The target is a DUF5880 domain-containing protein.

Target sequence: MNKAILIREKFGDVVEIDLDISPHKNEIFKIVEGRQTFIGQWPDIDVVIMKPEDGKVKNENTLPPPFDTEDVYGKILLVRMDEHSEPQDFTLEEFKSFCLRHKRLPV

Starting minibinder: MKQIADGIFIREEGNKLSVLVKNDGEKKEIILDQPPKGLSQKELEEMALRTVGELSDVATKKQRDAILFVVFLFLIARNN

Structure prediction before any mutation:
Amino acid sequence: MNKAILIREKFGDVVEIDLDISPHKNEIFKIVEGRQTFIGQWPDIDVVIMKPEDGKVKNENTLPPPFDTEDVYGKILLVRMDEHSEPQDFTLEEFKSFCLRHKRLPV
Amino acid sequence: MKQIADGIFIREEGNKLSVLVKNDGEKKEIILDQPPKGLSQKELEEMALRTVGELSDVATKKQRDAILFVVFLFLIARNN
Repeated sequence: MNKAILIREKFGDVVEIDLDISPHKNEIFKIVEGRQTFIGQWPDIDVVIMKPEDGKVKNENTLPPPFDTEDVYGKILLVRMDEHSEPQDFTLEEFKSFCLRHKRLPV
Repeated sequence: MKQIADGIFIREEGNKLSVLVKNDGEKKEIILDQPPKGLSQKELEEMALRTVGELSDVATKKQRDAILFVVFLFLIARNN
């Protein structure tokens, strides 16, 4: 099990969860409430961004760039991975720090 | 296709994942089907590694790692 970040639809509803990616548990499907698809990744921190394929409720939270330009429907799941395809902890503190860094745009 | 990282594009259609990588004027595309049911996490990881290895003549290491994460998570999600 590893720490992951779940961004629910209501503004500011961002939580740290425990995630088990074991194939037989189907936890990603349960957490995002549907078949997951990918928004993208932040490769500098090795975080993969997922949402449900057919989300119904607009997510009121904005992702850090470059994924800040489109509306997202449903819950958003952030998972950090290592170069061996093993999940790593991604904490709420780390996510907040990452968000702060990306608000410092060049002049 | 949808861009998910620098030079990396995907399309998901049902139980298929298409991955296109572009690097330095070169490009390559692969298409994956859902895995057989009941495979272990290690077996799915090995499938993902072999799949990404097919891109080694175009993709940088950073691109291969990023593609590996997406491919592995795709296989995990379809193994049920």

Every structure described here is a computed model of binder and target together, and every outcome is a prediction drawn from those models, not a measurement.

What happens when L73W puts a tryptophan into the binder's second helix? The variant is a poorer predicted binder than the starting design, which remains the reference, the best design so far. The binder's L73 sits in a hydrophobic patch formed by the target's F38, V48, M50 and M81. With tryptophan there, the binder cannot be placed reliably, so there are no new contacts to read. The double ring is probably too bulky for a space that suits leucine.

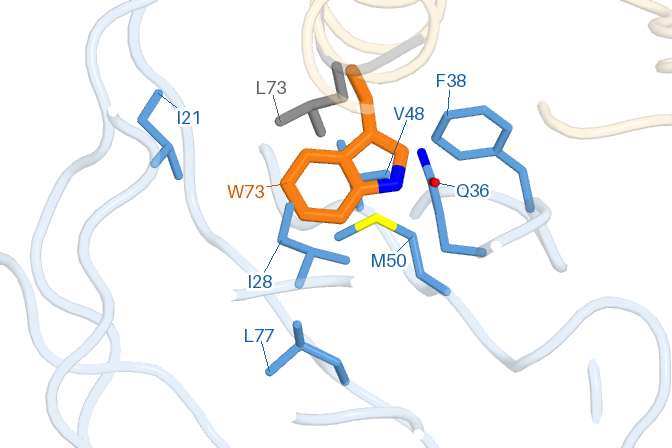
L73W laid onto the reference pose, with the old side chain in gray, the new one in orange, and target residues including F38, V48 and M50 in blue. Each close-up shows one of several predicted models, with close polar atoms joined by dashes; some don't hold up in repeat predictions, and the text doesn't count them.

How does I76F fare, one turn along the same helix? It brings a predicted loss and is set aside. In the reference, the binder's I76 rests against the target's P23, while the variant has no dependable binding pose. Aromatic rings often stack well on proline, but they need room and a suitable angle, which this site may not offer.

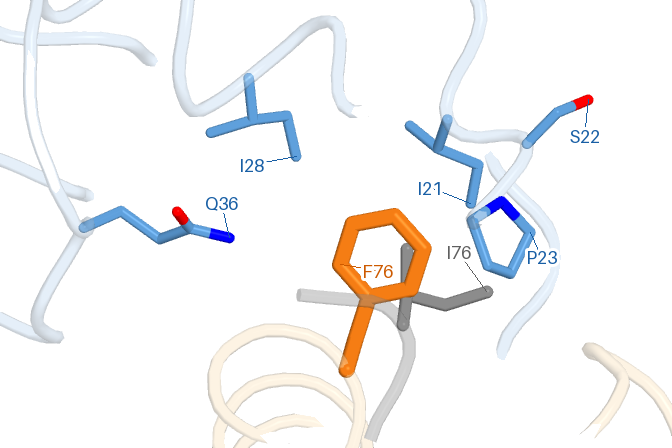
I76F, shown with the target's I21, S22, P23, I28 and Q36.

What about N79S, which shortens a polar side chain at the end of that helix? The predicted gain is large, and this variant becomes the reference. Asparagine lies against the target's P23, whereas serine only grazes it. Next door, the binder's R78 gains a hydrogen bond to the backbone of the target's Q36. The smaller residue plausibly lets the helix end settle into a better position, so giving up a contact need not be costly.

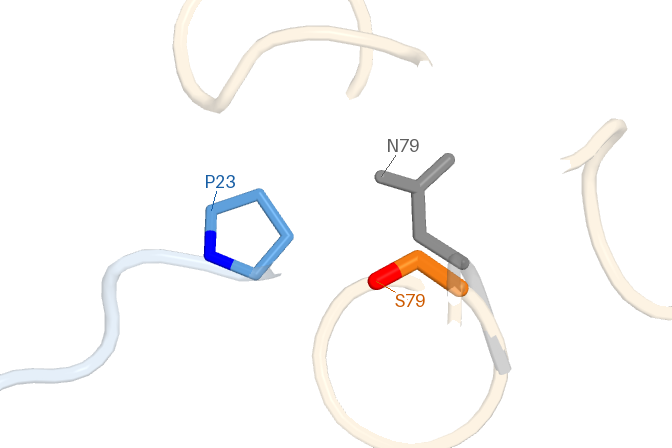
N79S beside the target's P23.

With S79 in place, what does the nearby mutation A77T do? It outperforms the reference in silico and is carried forward. Alanine simply touches the target's Q36. Threonine forms a hydrogen bond with that residue and also reaches the target's I28, a mixed polar and nonpolar site that seems suited to a side chain bearing both a hydroxyl and a methyl group. Elsewhere, the binder's D65 comes against the target's E83, and the binder's I76 loses touch with the target's I21.

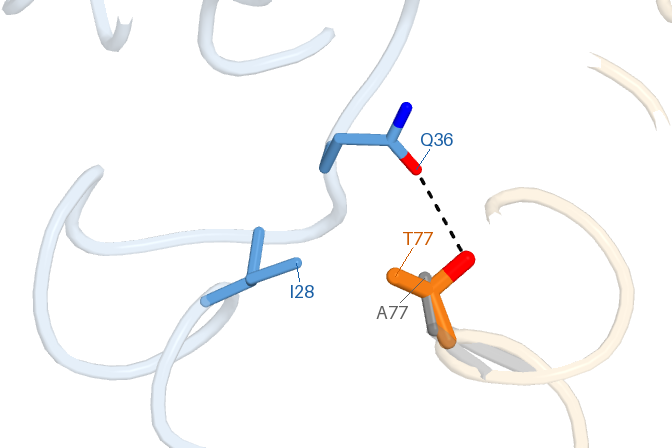
A77T with the target's I28 and Q36.

How does I76F behave now that S79 and T77 are its neighbors? Predicted affinity is far lower, so isoleucine stays. Once more, a design in which I76 meets the target's P23 gives way to one with no trustworthy pose. Seeing this in two backgrounds suggests that the difficulty lies with the size or shape of the ring itself.

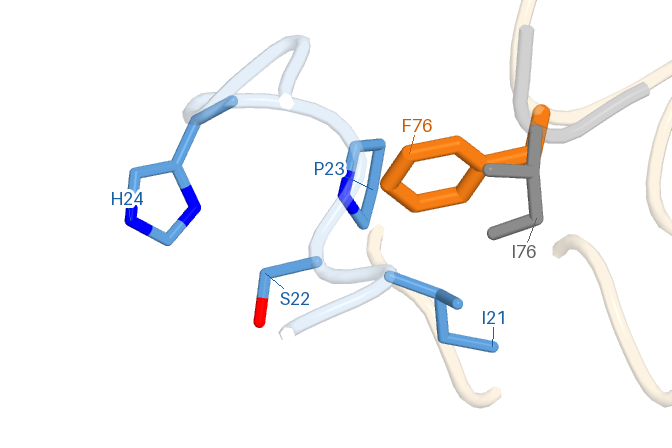
I76F laid onto the reference pose, near the target's I21, S22, P23 and H24.

And if S79N restores the asparagine while T77 remains? This variant is expected to be a weaker binder, and serine is retained. Asparagine turns a glancing touch on the target's P23 into fuller contact, and the binder's I76 and T77 gain packing against the target's I21 and Q36, respectively. However, the binder's E45 parts from the target's S85. The longer side chain may shift how the binder sits, though the contacts alone do not settle why serine is favored in both backgrounds.

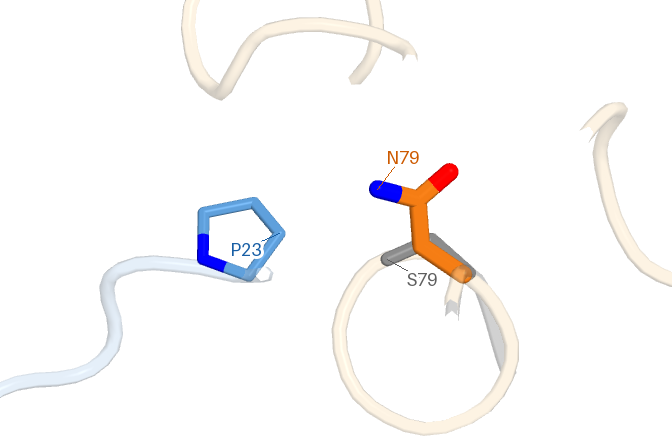
S79N next to the target's P23.

What follows from L73Q, which puts a polar residue of similar size in place of leucine? The result is a large predicted loss, and the reference stands. Leucine's fit against the target's F38, V48, M50 and M81 is replaced by a complex too uncertain to interpret. Burying an amide among these nonpolar side chains would likely cost its hydrogen bonds to water with little in return. Taken with the tryptophan trial, this points to a need for both moderate size and hydrophobicity.

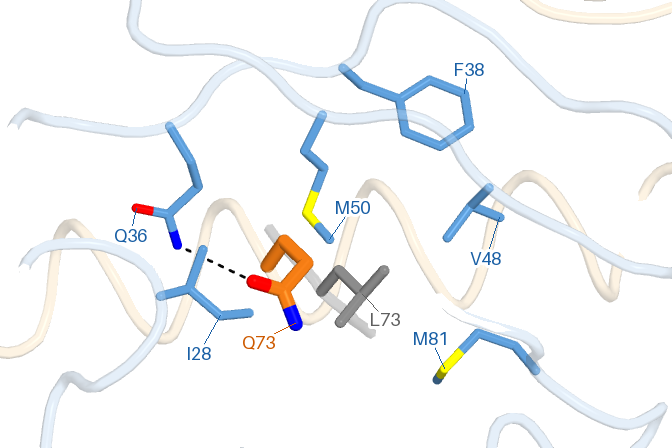
L73Q among the target's I28, Q36, F38, V48, M50 and M81.

What does reversing a charge in the first helix, E45K, do? It gives a far better predicted binder, which takes over as the reference. Glutamate touches the target's S85 but holds its negative charge close to the target's E86. Lysine keeps the S85 contact, forms a salt bridge with E86 and donates a hydrogen bond to the backbone of the target's H84. The binder's F69 now reaches S85 too. Turning repulsion into attraction at this acidic loop is the likeliest explanation.

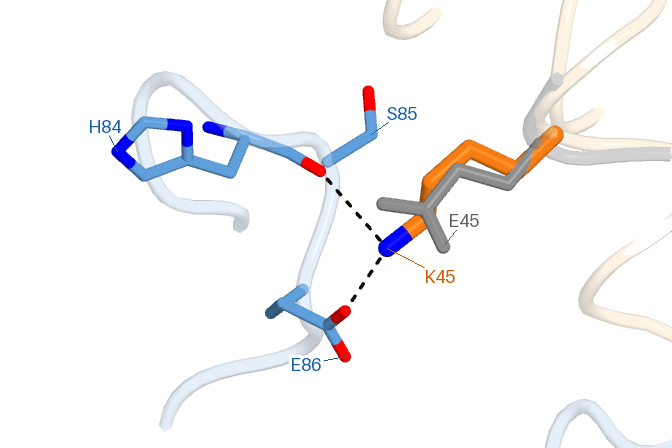
E45K alongside the target's H84, S85 and E86.

How does F69R turn out, exchanging an aromatic ring in the second helix for a charged group? Predicted affinity is higher, and the mutation is kept. Phenylalanine lies against the target's D46, V48, M81, D82 and S85, a largely polar set of neighbors. Arginine still touches D46, V48 and M81, while adding a salt bridge to D46 and hydrogen bonds to the target's Q41 and the backbone of M81 and D82. Its own backbone bonds to S85, and the binder's L68 gains contact with the target's H84. Arginine's hydrocarbon stem apparently serves the nonpolar part of the site while its tip satisfies the polar part.

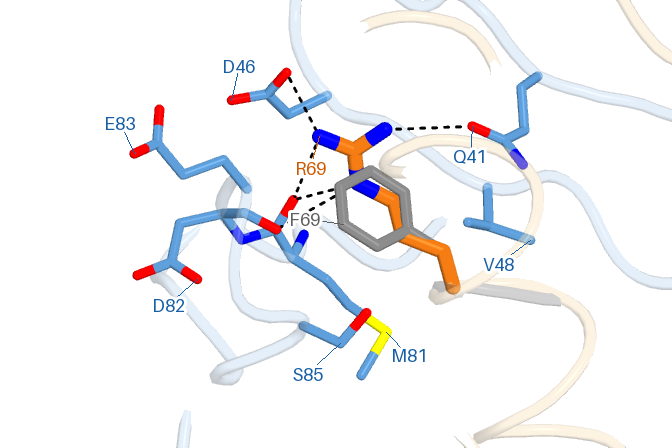
F69R with target residues including Q41, D46, V48, M81, D82 and S85.

Moving to the binder's first strand, what comes of I4Y? Predicted binding is essentially unchanged, so the reference keeps I4. Both residues lie over the target's G40 and pair, backbone to backbone, with its Q41. Tyrosine adds packing against the target's F38 and Q41, and the binder's E12 and F74 also gain contact with F38. Meanwhile, the binder's K2 loses its hydrogen bond to the target's I39 backbone and its salt bridge to the target's E70. These changes may cancel.

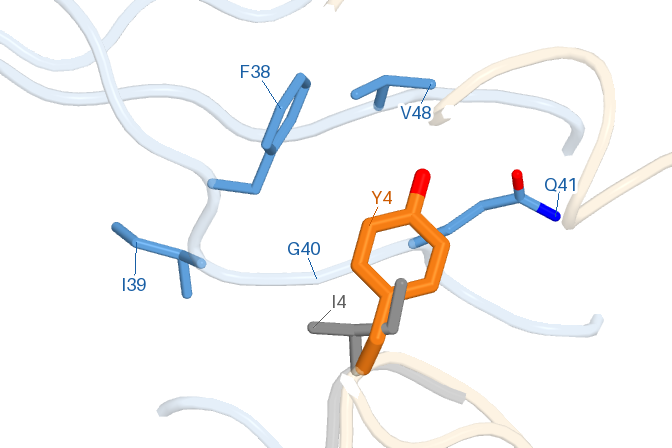
I4Y beside the target's F38, I39, G40, Q41 and V48.

What if D65E lengthens an acidic side chain in the second helix? The variant performs about equally in silico and is not adopted. Either residue leans on the target's E83, and the charge is the same, which may be why the extra length matters little. A new contact between the binder's F74 and the target's F38 brings no evident benefit.

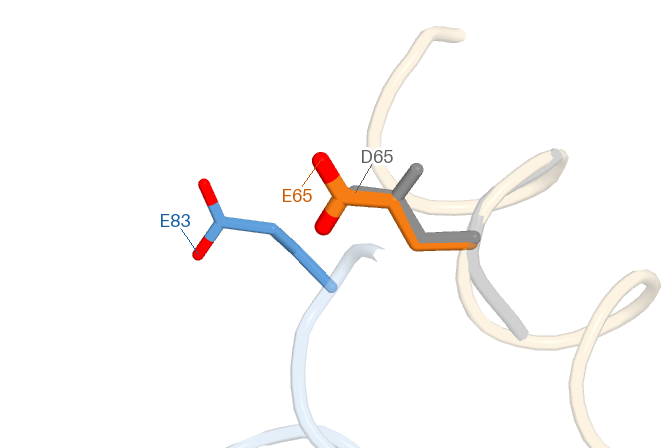
D65E and the target's E83.

How does the design respond to N15S, in the loop after its second strand? There is no clear predicted gain or loss, and N15 stays. Asparagine only brushes the target's R35, and serine makes no lasting contact with the target, so little seems to depend on this side chain. The binder's F72 also slips away from the target's I21 without apparent cost.

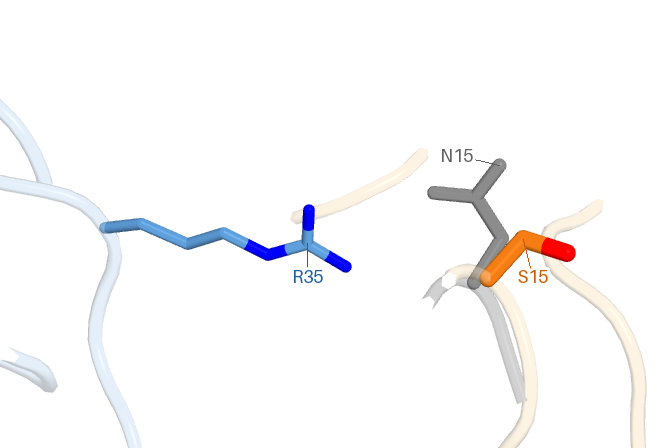
N15S, shown with the target's R35.

What is the effect of F72Y, which adds a hydroxyl to a ring in the second helix? The variant is expected to bind about as well as the reference, which is retained. Phenylalanine touches the target's I21, M81 and S85, and tyrosine keeps M81 and S85. The binder's own Q41 exchanges its contact with the target's I21 for a hydrogen bond to the neighboring S22. This looks like an even trade of nonpolar contact for polar.

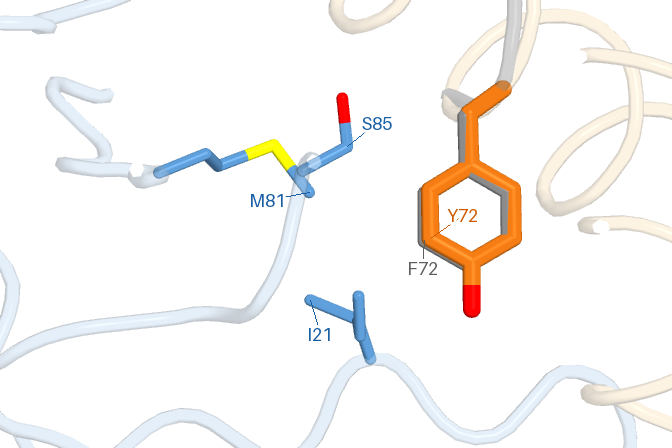
F72Y with the target's I21, M81 and S85.

One turn earlier in that helix, where does L68Q lead? Predicted affinity stays roughly level, and the mutation is left behind. Leucine rests on the target's H84 and S85, whereas glutamine forms a hydrogen bond to S85. The binder's R69 loses its backbone bond to S85 and its packing against the target's Q41, while the binder's F74 meets the target's F38. The new hydrogen bond may merely replace what is lost.

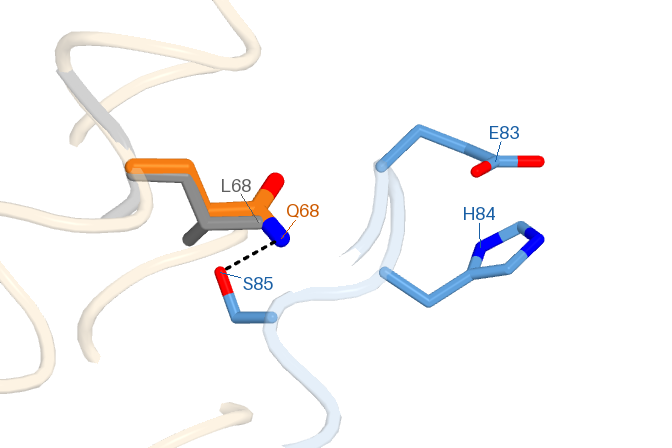
L68Q near the target's E83, H84 and S85.

What happens when E12L removes a charge from the second strand? The outcome is a near tie in silico, so E12 remains. Glutamate's hydrogen bond to the target's T37 gives way to leucine's nonpolar contact with T37 and F38. The binder's R78 gains a salt bridge to the target's E53, but the backbone of the binder's G14 lets go of the target's R35. Either kind of chemistry seems acceptable here.

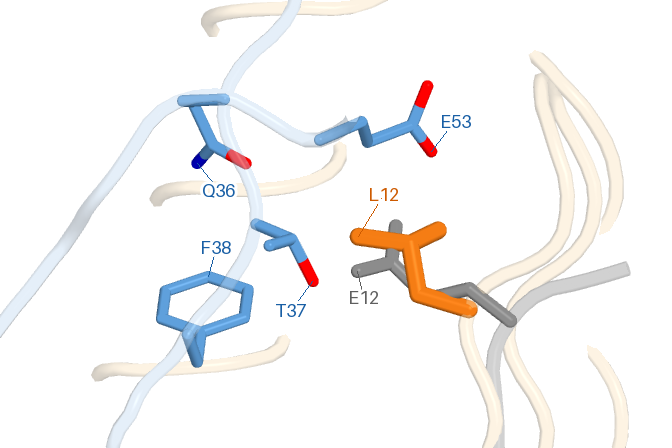
E12L with the target's Q36, T37, F38 and E53.

And how does L68F compare, placing an aromatic ring in the second helix? It underperforms in silico and is not kept. Leucine contacts the target's H84 and S85, while phenylalanine contacts M81 and S85. Around it, the binder's K45 loses its hydrogen bond to the target's H84, and the binder's R69 loses those to the target's D82 and S85. Since flexible glutamine is tolerated here, the likely trouble is a bulky, rigid ring disturbing its neighbors' hold on the loop.

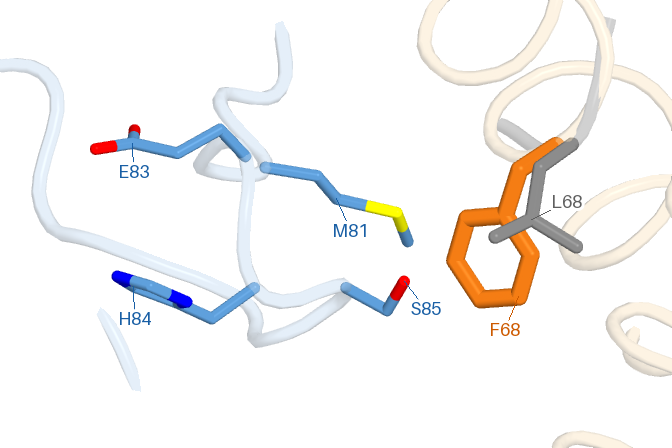
L68F among the target's M81, E83, H84 and S85.

The best design overall carries E45K+F69R+A77T+N79S. It is a far better predicted binder than the starting design, and its interface is modelled with confidence.

Final sequence: MKQIADGIFIREEGNKLSVLVKNDGEKKEIILDQPPKGLSQKELKEMALRTVGELSDVATKKQRDAILRVVFLFLITRSN

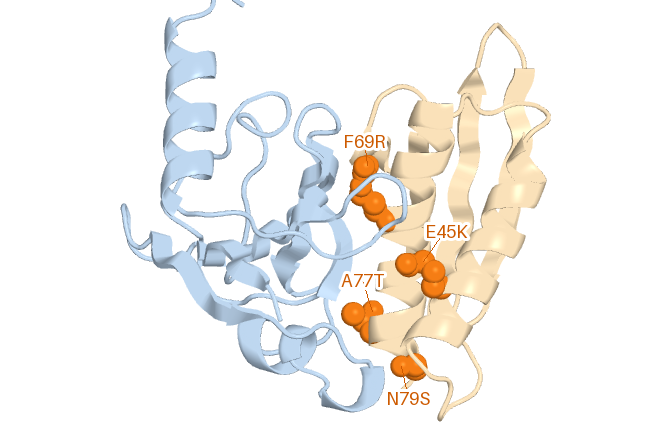
The whole final complex, with the target in pale blue, the binder in pale orange and the side chains of E45K+F69R+A77T+N79S as orange spheres.

So what does this target want from a binder? The predictions favor a hydrophobic center on the second helix, with leucine at binder position 73 against the target's F38, V48, M50 and M81, and isoleucine at 76 against its P23. The binder's V70 and F72 extend that surface, and its first strand pairs with the target's backbone at position 4. Beside this center, the predictions favor positive side chains facing the target's acidic residues: lysine at 45 for E86, and arginine at 69 for D46 and the nearby backbone. Toward the end of the helix they favor small polar residues, threonine at 77 and serine at 79.

The mutations tried at binder positions 4, 12, 15, 65 and 72 make little predicted difference, as does glutamine at 68. What the models disfavor is a large aromatic ring at 68, 73 or 76, a polar amide at 73, asparagine at 79, and a negative charge at 45 beside the target's acidic loop.